Interviewer: The target is an SMI1/KNR4 family protein from Streptomycetaceae: MIHSKESVAAELDRVRQRPPADSAPPVLAAFTVKVADGESEAYAQRVRHVLSAVLHLARTAEFDDEDLPADEFPDWFTAISTRDGEARQEFSRDGRTAYLDRSGGNPWSLQNWIYRFDPDDDSRGWEFWDIVPVGPSRVHIWVDSWGESFFGSLELLWLLYTAGAAHVEGPEVRKASVWASEVHGR

The starting antibody Fv, with heavy (HC) and light (LC) chains each numbered sequentially, is: VH: QVHLVQSGAEVKEPGSSVTVSCKASGGTDTRPFFSWVRQAPGQGLEWMGGILPFFGQSTSAQRFQGRVTFTADESTTTVYMDLSSLRSDDTAVYYCARTPVYIDPERQEYVFLGADSWGQGTLVTVSS VL: EIVMTQSPATLSLSSGERATLSCRASRSVGTALAWYQQKPGQAPRLLIYDASKRATGFSARFAGSGSGTEFTLTISSLQSEDSAIYYCQQTSNSFPWTFGQGTKVEIK

This is the structural model for those sequences.
């Protein structure tokens, strides 16, 4: 098992507060996001909001096949995360289309998406490390994938696209010192 | 139905690098997983790694990590394998192979079917 | 890494006989198992995917079966054009993907 209640609690802490440079594993995986509307800080906040909500559930809830409470999720995410998809925001409609076009996959329902974060479910091959705006239209998403360059991440891609990504590239495994330079350099 | 055409044979010096290209044509609008598989003279098939171009995800067998890179150019429907620090036991025929991929709607996981299209192979000879 | 082991290494049979090729995985791969046919000087050709589904262009003489760790390819009436090396491959979500070492089928 790659997740536990303890690892998810630490993951939630990283969503709320950037981890120190010396706490990182030797390598991290990076996704490179082009933010469609050029608002990389607002994009990062949308991603953090959704992750905070779901990781709180992952830490505290029982994953016993019943629907979990969704009241802490932002409206744009709950509305787009259905089979029919109701766009409350232009970025979420455009992102849903980009995800489906690029993946050839299926839309996520909210409850199926939430259940991917069950600590006993190894289908999620990553844990959040950091999100770093590196320009007005560019964001890096850093995750711990335990050194793997190919891992289960479709639920992450759903979030990244529906939050407003035009393109997501990666992941690429990088030395953690690259991440540290982005956030602590100069 | 899908046709994979690889770049031509190469003769290389030890310590150099090689790039093999693989252009896909004639298929549907799916974005499959592309594998690279090599076969030394008289030997079996060896999977080297591959790339899933629509998200840019790639992976390699551990024995090639640090010396192999897989890339894709979606505009030309071409995938590439770069192998560096060549040595004589890298002499082989290198194949690209296309594997259809879909996402299981219940599991929301990749499903990889078998490699249904193969390139003609590219002989790379590393002289001593 | 999942090790794929094929047996026998060589299978010499007369035309019309039934050939049985085995493939064993070191861990379960579910039904994510493919078989390939390779003739001298040619690229491999997909024969069976998803353990038991036959690729287009191969007759019903070819049948795949098995799941988990034990897999079989059967050729019900061996023809001269079936002389080739047959490889199994696991294609699960467990990378790296791995081939068996091959079974050479010869017609006497």
């Amino acid at each position: 098992m790659i997740h536990s209640k303890e690892s998810v609690a630490a993951e939630l802490d990283r969503v709320r507060q950037r981890p120190p440079a010396d706490s990182a594993p030797p390598v991290l995986a990076a996704f490179t996001v082009k933010v469609a509307d050029g608002e990389s800080e607002a994009y990062a906040q949308r991603v953090r909001h959704v992750l905070s909500a779901v990781l709180h559930l992952a830490r505290t809830a029982e994953f016993d096949d019943e629907d979990l409470p969704a009241d802490e999720f932002p409206d744009w995410f709950t509305a787009i995360s259905t089979r029919d998809g109701e766009a409350r925001q232009e970025f979420s409609r455009d992102g849903r289309t980009a995800y489906l076009d690029r993946s050839g996959g299926n839309p996520w329902s909210l409850q199926n998406w939430i259940y991917r974060f069950d600590p006993d479910d190894d289908s999620r091959g990553w844990e959040f490390w950091d999100i770093v705006p590196v320009g007005p239209s560019r964001v890096h998403i850093w995750v711990d994938s335990w050194g793997e360059s190919f891992f289960g991440s479709l639920e992450l891609l759903w979030l990244l696209y529906t939050a407003g990504a035009a393109h997501v590239e990666g992941p690429e495994v990088r030395k953690a010192s690259v991440w540290a330079s982005e956030v602590h350099g100069r | 139905q899908v046709h994979l055409v690889q770049s031509g044979a190469e003769v290389k010096e030890p310590g150099s690098s090689v790039t093999v290209s693989c252009k896909a044509s004639g298929g549907t609008d799916t974005r499959p997983f592309f594998s690279w598989v090599r076969q030394a003279p008289g030997q079996g098939l060896e999977w080297m790694g591959g790339i899933l171009p629509f998200f840019g995800q790639s992976t390699s067998a551990q024995r090639f990590q640090g010396r192999v890179t897989f890339t894709a150019d979606e505009s030309t429907t071409t995938v590439y394998m770069d192998l560096s620090s060549l040595r004589s036991d890298d002499t082989a025929v290198y194949y690209c192979a296309r594997t259809p991929v879909y996402i299981d709607p219940e599991r929301q996981e990749y499903v990889f079917l078998g490699a249904d299209s193969w390139g003609q192979g590219t002989l790379v000879t590393v002289s001593s | 890494e999942i090790v794929m082991t094929q047996s026998p290494a060589t299978l010499s049979l007369s035309s019309g006989e039934r050939a049985t090729l085995s493939c064993r995985a070191s861990r379960s791969v579910g039904t994510a198992l493919a078989w390939y046919q390779q003739k001298p000087g040619q690229a491999p050709r997909l024969l069976i995917y998803d353990a038991s589904k036959r690729a287009t262009g191969f007759s019903a003489r070819f049948a795949g079966s098995g799941s988990g760790t034990e897999f079989t390819l059967t050729i019900s009436s061996l023809q001269s054009e079936d002389s080739a090396i047959y490889y199994c491959q696991q294609t699960s979500n467990s990378f790296p993907w791995t081939f068996g070492q091959g079974t050479k089928v010869e017609i006497k």

Designer: Every structure and binding effect here is computed, not measured.

Interviewer: The first step puts asparagine in place of HC Ser58, aspartate in place of HC Glu109 and leucine in place of LC Phe95. What happens?

Designer: It is predicted to be strongly deleterious. Originally, the HC Ser58 backbone hydrogen-bonds to target Ser149, HC Glu109 bonds to target Ser123, and LC Phe95 rests against target Phe150. The variant has no reliable docked structure, so no single swap can be blamed.

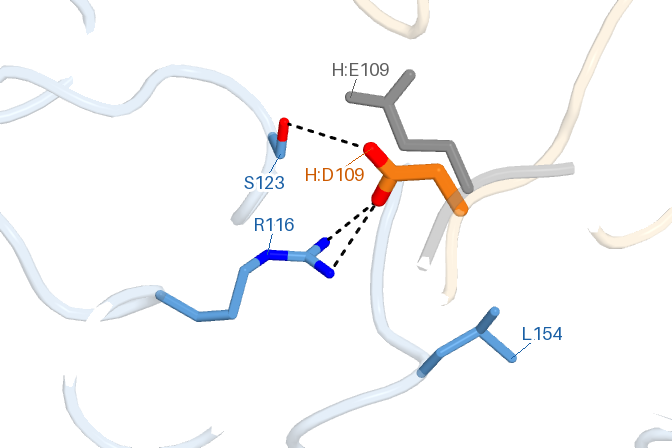
Aspartate in place of HC Glu109, with the old side chain gray, the new one orange, and target Arg116, Ser123 and Leu154 blue. Dashes in these pictures mark polar contacts in a single prediction; only those that persist from model to model count as bonds in the text.

Interviewer: What about tyrosine in place of HC Gln57, in CDR-H2?

Designer: That is predicted to bind more weakly. Glutamine lies against target Phe150 and Pro171, whereas tyrosine meets Ser149 and Phe150. The binder shifts, and despite some new contacts, HC Phe55 loses target Ser103 and Leu157. The ring may be too bulky for the original arrangement.

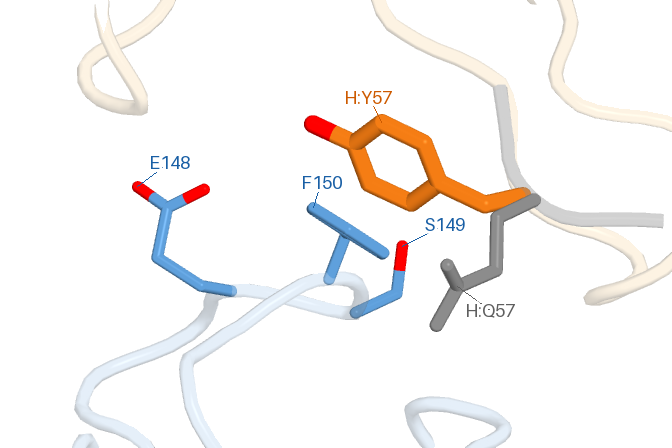
Tyrosine in place of HC Gln57 near target Glu148, Ser149 and Phe150, with the old binder laid onto the new pose.

Interviewer: And methionine in place of HC Gln57, lysine in place of HC Ser58 and isoleucine in place of HC Arg107?

Designer: Together they are expected to hurt badly. The old residues meet the target's Phe150, Pro171, Ser149 and Arg116, but the variant cannot be placed with confidence, leaving the cause unclear.

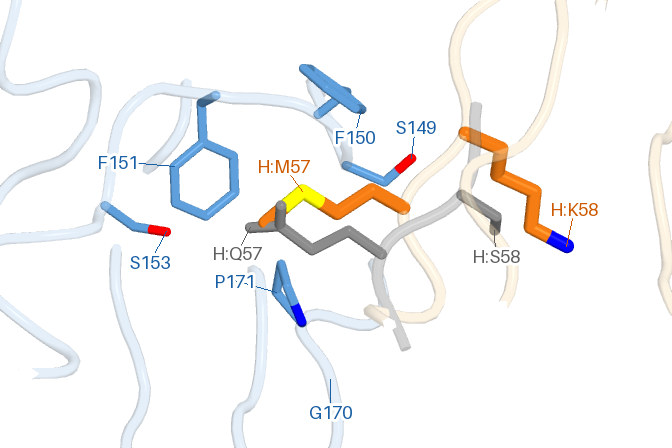
Methionine in place of HC Gln57 and lysine in place of HC Ser58, with target Ser149, Phe150 and Pro171.

Interviewer: How about lysine in place of HC Thr30 and serine in place of HC Arg107?

Designer: The pair is predicted to be neutral. Neither residue at HC position 30 makes lasting contact. HC position 107, in CDR-H3, bonds to target Arg116 through its backbone, which serine does just as arginine did.

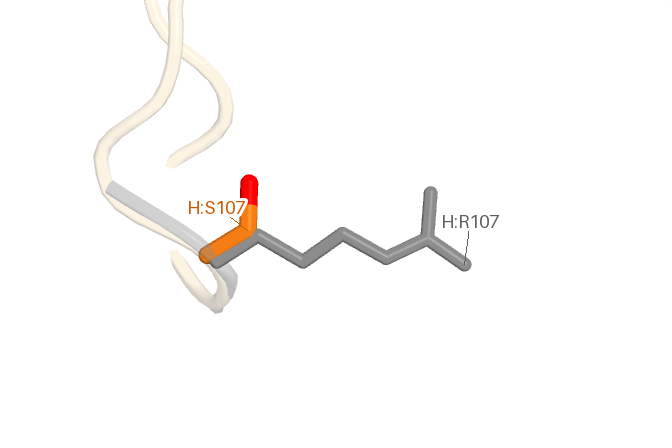
Serine in place of HC Arg107, with no target residue near enough to draw.

Interviewer: And valine in place of HC Arg107, alone?

Designer: It is predicted to be harmless, with no gain either. The backbone bond to target Arg116 persists, suggesting that neither arginine's length nor its charge is needed. The starting Fv remains the best design so far.

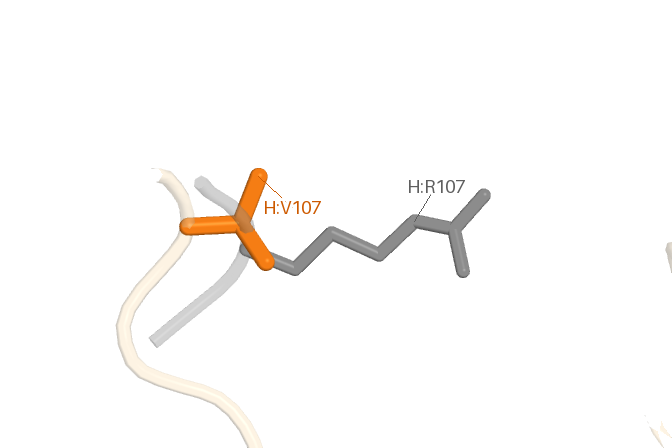
Valine in place of HC Arg107, with no target residue close enough to show.

Interviewer: What comes of tyrosine in place of HC Phe54, arginine in place of HC Ser58 and tryptophan in place of HC Tyr110?

Designer: This step is predicted to be harmful. HC Arg58 adds a salt bridge to target Glu172, and HC Trp110 keeps tyrosine's contacts with target Phe150 and Leu154. But HC Tyr54 retains target Arg102 while losing Ser103, and HC Phe55 leaves target Leu157. The lost packing may outweigh the new polar bonds.

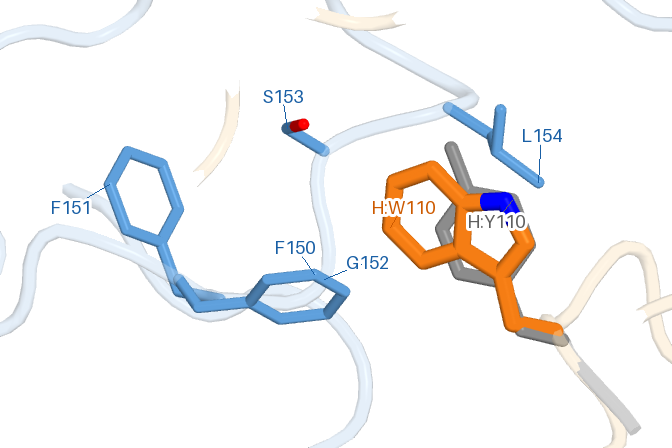
Tryptophan in place of HC Tyr110, with target Phe150, Phe151 and Leu154.

Interviewer: What about alanine in place of HC Arg31 and isoleucine in place of HC Phe54?

Designer: The variant is predicted to bind far more weakly. HC Arg31, in CDR-H1, lies along target Arg102 and bonds to its backbone, while HC Phe54 covers target Arg102 and Ser103. No convincing complex emerges after the swaps. Alanine cannot make that side-chain bond, and branched isoleucine may fit the helix poorly.

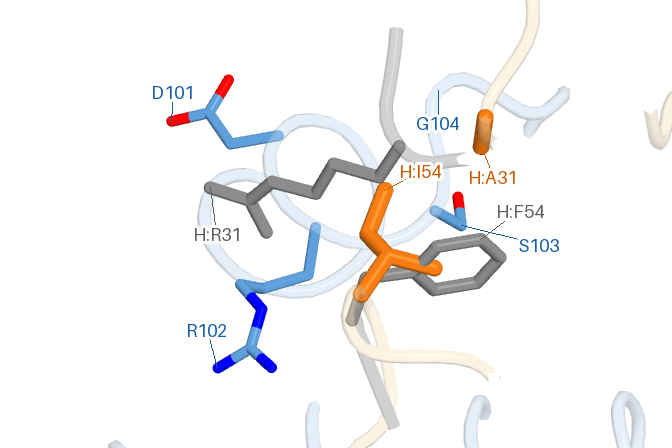
Isoleucine in place of HC Phe54 and alanine in place of HC Arg31, with target Asp101, Arg102 and Ser103.

Interviewer: Then valine in place of HC Phe34, lysine in place of HC Ser58 and valine in place of HC Arg107?

Designer: That is predicted to be strongly beneficial, and all three carry forward into the best design so far. HC position 34 has no stable target contact before or after. HC Lys58 only grazes target Ser149 and Phe150, without the old hydrogen bond, and HC Val107 keeps its backbone bond.

The gains appear elsewhere: HC Phe55 adds target Tyr99 and Leu154, and HC Ile103 trades target Gly105 for Asn106. Since HC Val107 alone was neutral, the other swaps may reseat the loops, but their shares cannot be separated.

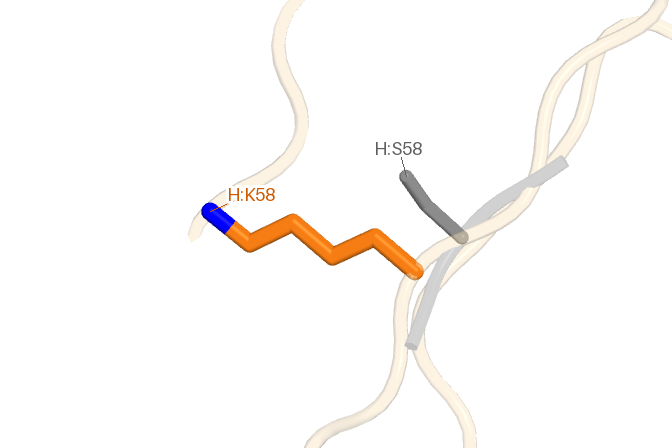
Lysine in place of HC Ser58, with no target residue within drawing range.

Interviewer: From there, what about isoleucine in place of HC Thr30 and methionine in place of HC Phe54?

Designer: They are expected to help, and both join the best design so far. HC position 30 still makes no regular contact. HC Met54 keeps phenylalanine's contact with target Ser103 and adds a backbone bond to target Arg102. That arginine also gains a bond to the HC Pro53 backbone and a salt bridge with framework HC Glu74, while HC Lys58 recovers the bond to target Ser149. Flexible methionine may let the loop settle closer, though neither swap is tested alone.

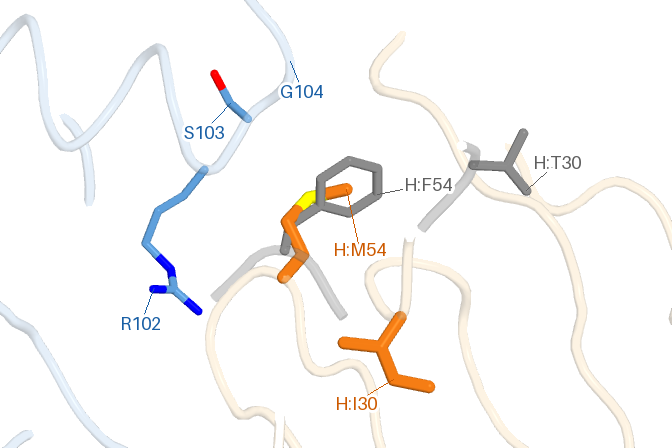
Methionine in place of HC Phe54 and isoleucine in place of HC Thr30, with target Arg102, Ser103 and Gly104.

Interviewer: And serine in place of HC Thr28?

Designer: It is predicted to be neutral, and is not kept. Neither of these small polar residues engages the target consistently, so the missing methyl probably matters little.

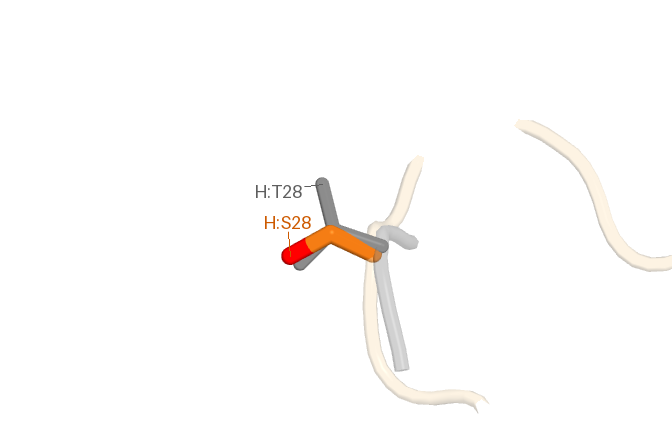
Serine in place of HC Thr28, with no target residue close enough to draw.

Interviewer: How do tyrosine in place of HC Arg31, valine in place of HC Phe55 and aspartate in place of HC Thr59 fare?

Designer: They are predicted to be very harmful. HC Tyr31 loses arginine's bond to the target Asp101 backbone. HC Phe55 spans the target's helical Tyr99, Arg102, Ser103, Leu154, Leu157 and Tyr161, but valine only skims part of that patch. HC Asp59 still meets target Phe150, now bringing a charge beside the ring. Losing the large hydrophobic anchor is a plausible cause, though any swap could contribute.

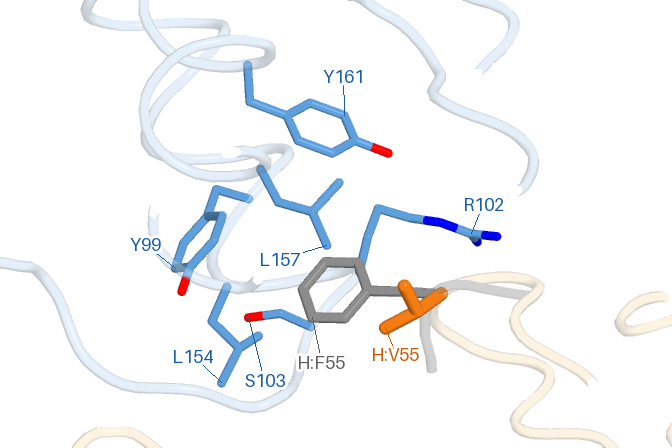
Valine in place of HC Phe55, with target Tyr99, Arg102, Ser103, Leu154, Leu157 and Tyr161.

Interviewer: What about tryptophan in place of HC Phe33 and glutamate in place of HC Tyr110?

Designer: Expect those to hurt greatly, by the predictions. HC Phe33 brushes target Phe150, and HC Tyr110 sits against target Phe150 and Leu154. The variant has no dependable binding geometry. A carboxylate probably suits those nonpolar partners poorly, and tryptophan might add crowding.

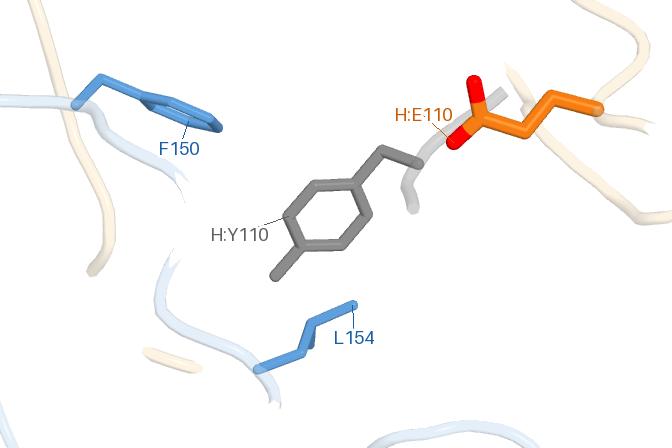
Glutamate in place of HC Tyr110 near target Phe150 and Leu154, with the variant laid onto the earlier design's pose.

Interviewer: And arginine in place of HC Tyr110, by itself?

Designer: That is predicted to be severely deleterious. Tyrosine's packing against target Phe150 and Leu154 gives way to an uncertain complex. With both charges faring badly, and tryptophan at least preserving the contacts, I infer that this spot favors an uncharged ring.

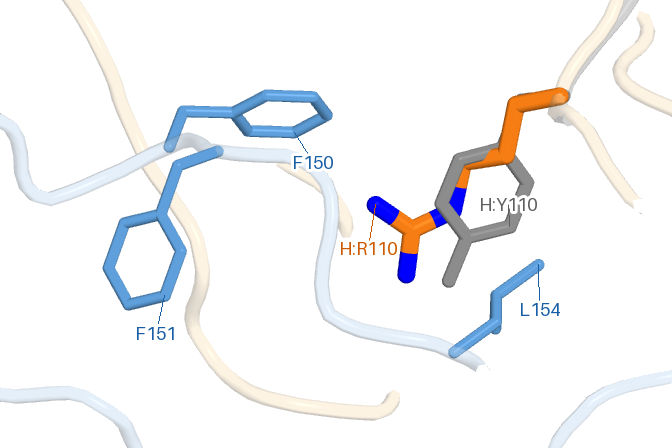
Arginine in place of HC Tyr110, with target Phe150, Phe151 and Leu154.

Interviewer: What of asparagine in place of HC Gly56 and isoleucine in place of HC Val107?

Designer: The step is predicted to be neutral, and is not carried forward. Glycine just brushes target Gly170, while asparagine bonds to the target Val168 backbone and touches Glu169. HC Ile107 keeps the backbone bond to target Arg116. However, HC Lys58 loses its bond to target Ser149 and HC Glu74 its salt bridge, so gains and losses may cancel.

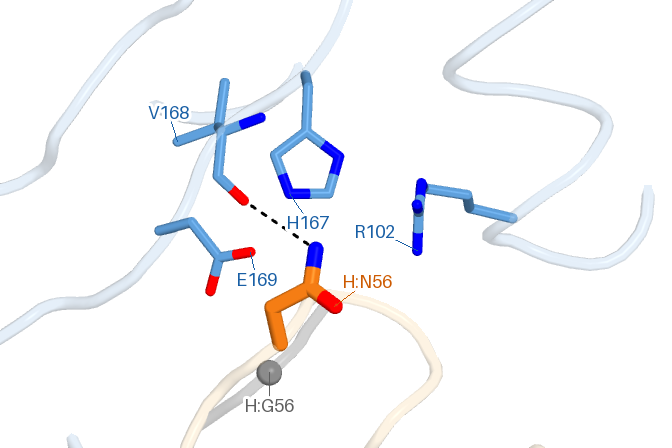
Asparagine in place of HC Gly56, with target Arg102, His167, Val168 and Glu169.

Interviewer: How about leucine in place of HC Gln108, tryptophan in place of HC Phe112 and glutamine in place of LC Phe95?

Designer: This variant is predicted to bind much more weakly. HC Leu108 keeps target Trp108 and Arg116 but cannot make glutamine's hydrogen bonds to target Asn106 and the Pro107 backbone. HC Trp112 meets target Phe150 more fully, while LC Gln95 nearly lets go of it. Bonds to target Arg102 are lost too. Removing an amide from a polar spot and a ring from a nonpolar one may both cost something.

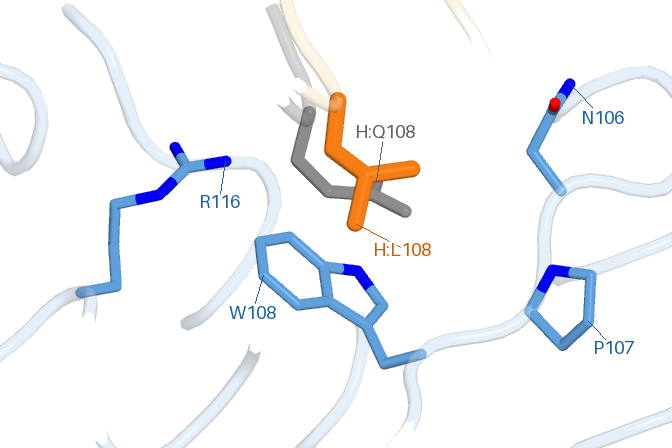
Leucine in place of HC Gln108, with target Asn106, Pro107, Trp108 and Arg116.

Interviewer: And arginine in place of HC Lys58, isoleucine in place of HC Pro105 and tyrosine in place of LC Phe95?

Designer: They are expected to hurt substantially. HC Arg58 loses the backbone bond to target Ser149. HC Ile105, like proline, only skirts target Asn106, and LC Tyr95 still contacts target Phe150. Meanwhile, HC Ile103 and Gln108 lose their bonds to target Asn106. Proline may have held CDR-H3 in shape, but this step doesn't isolate that.

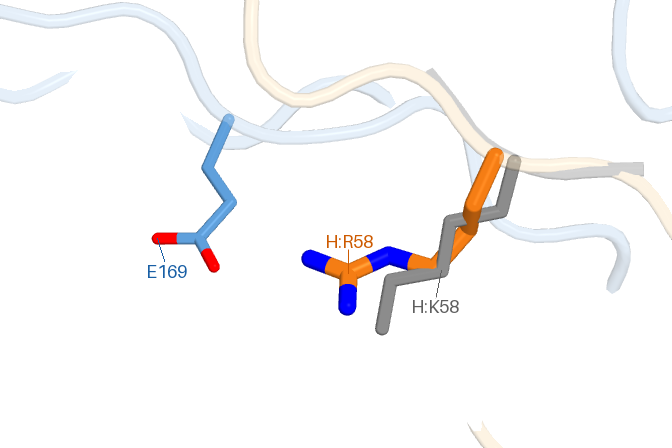
Arginine in place of HC Lys58, with target Glu169.

Interviewer: What about leucine in place of HC Pro53?

Designer: It is predicted to be helpful, and it is kept. The backbone bond to target Arg102 remains. HC Arg31 gains a salt bridge with target Asp101 and lies against Arg102 despite their like charges, while HC Gln108 loses its bond to target Pro107. Leucine adds no contact itself, so releasing proline's constraint may help the neighboring loops adjust.

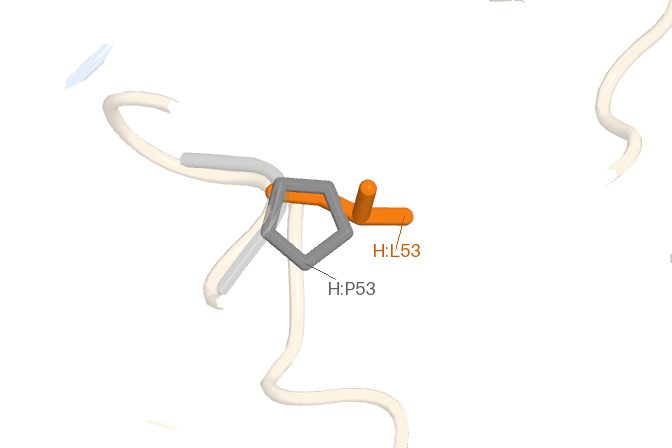
Leucine in place of HC Pro53, with no target residue near enough to show.

Interviewer: Which design is best overall?

Designer: That one, carrying HC Ile30, Val34, Leu53, Met54, Lys58 and Val107. It is predicted to bind far more tightly than the start, with a confidently modelled interface: VH: QVHLVQSGAEVKEPGSSVTVSCKASGGTDIRPFVSWVRQAPGQGLEWMGGILLMFGQKTSAQRFQGRVTFTADESTTTVYMDLSSLRSDDTAVYYCARTPVYIDPEVQEYVFLGADSWGQGTLVTVSS VL: EIVMTQSPATLSLSSGERATLSCRASRSVGTALAWYQQKPGQAPRLLIYDASKRATGFSARFAGSGSGTEFTLTISSLQSEDSAIYYCQQTSNSFPWTFGQGTKVEIK

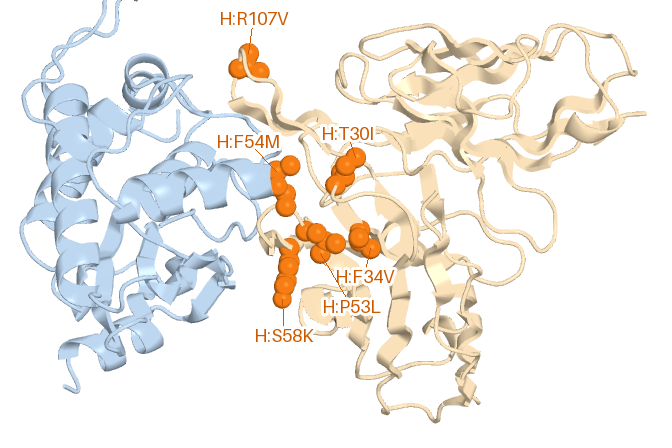
The whole final complex, with the target pale blue, the binder pale orange and side chains that differ from the start as orange spheres.

Interviewer: So what does this target want from a binder?

Designer: The predictions favor hydrophobic coverage of two neighboring patches. HC Phe55 supplies a large ring for the helical surface around target Tyr99, Leu157 and Tyr161. Target Phe150 is surrounded by HC Leu52, Gln57, Thr59, Tyr110 and LC Phe95, with HC Tyr110 and Ile103 also covering target Leu154.

Around these, they favor polar partners: HC Arg31 for target Asp101, HC Glu74 and the backbone of HC Leu53 and Met54 for target Arg102, and HC Gln108's amide for target Asn106. HC positions 58 and 107 bond through their backbones, and 107 tolerates varied side chains.

The clearest things to avoid are charge at HC position 110 and tyrosine at HC position 57. Evidence from combined swaps also argues against shrinking HC Phe55 or replacing HC Arg31, Gln108, Pro105 or LC Phe95. Judge each swap by the whole interface, since the predicted gains here show up largely at residues that never changed.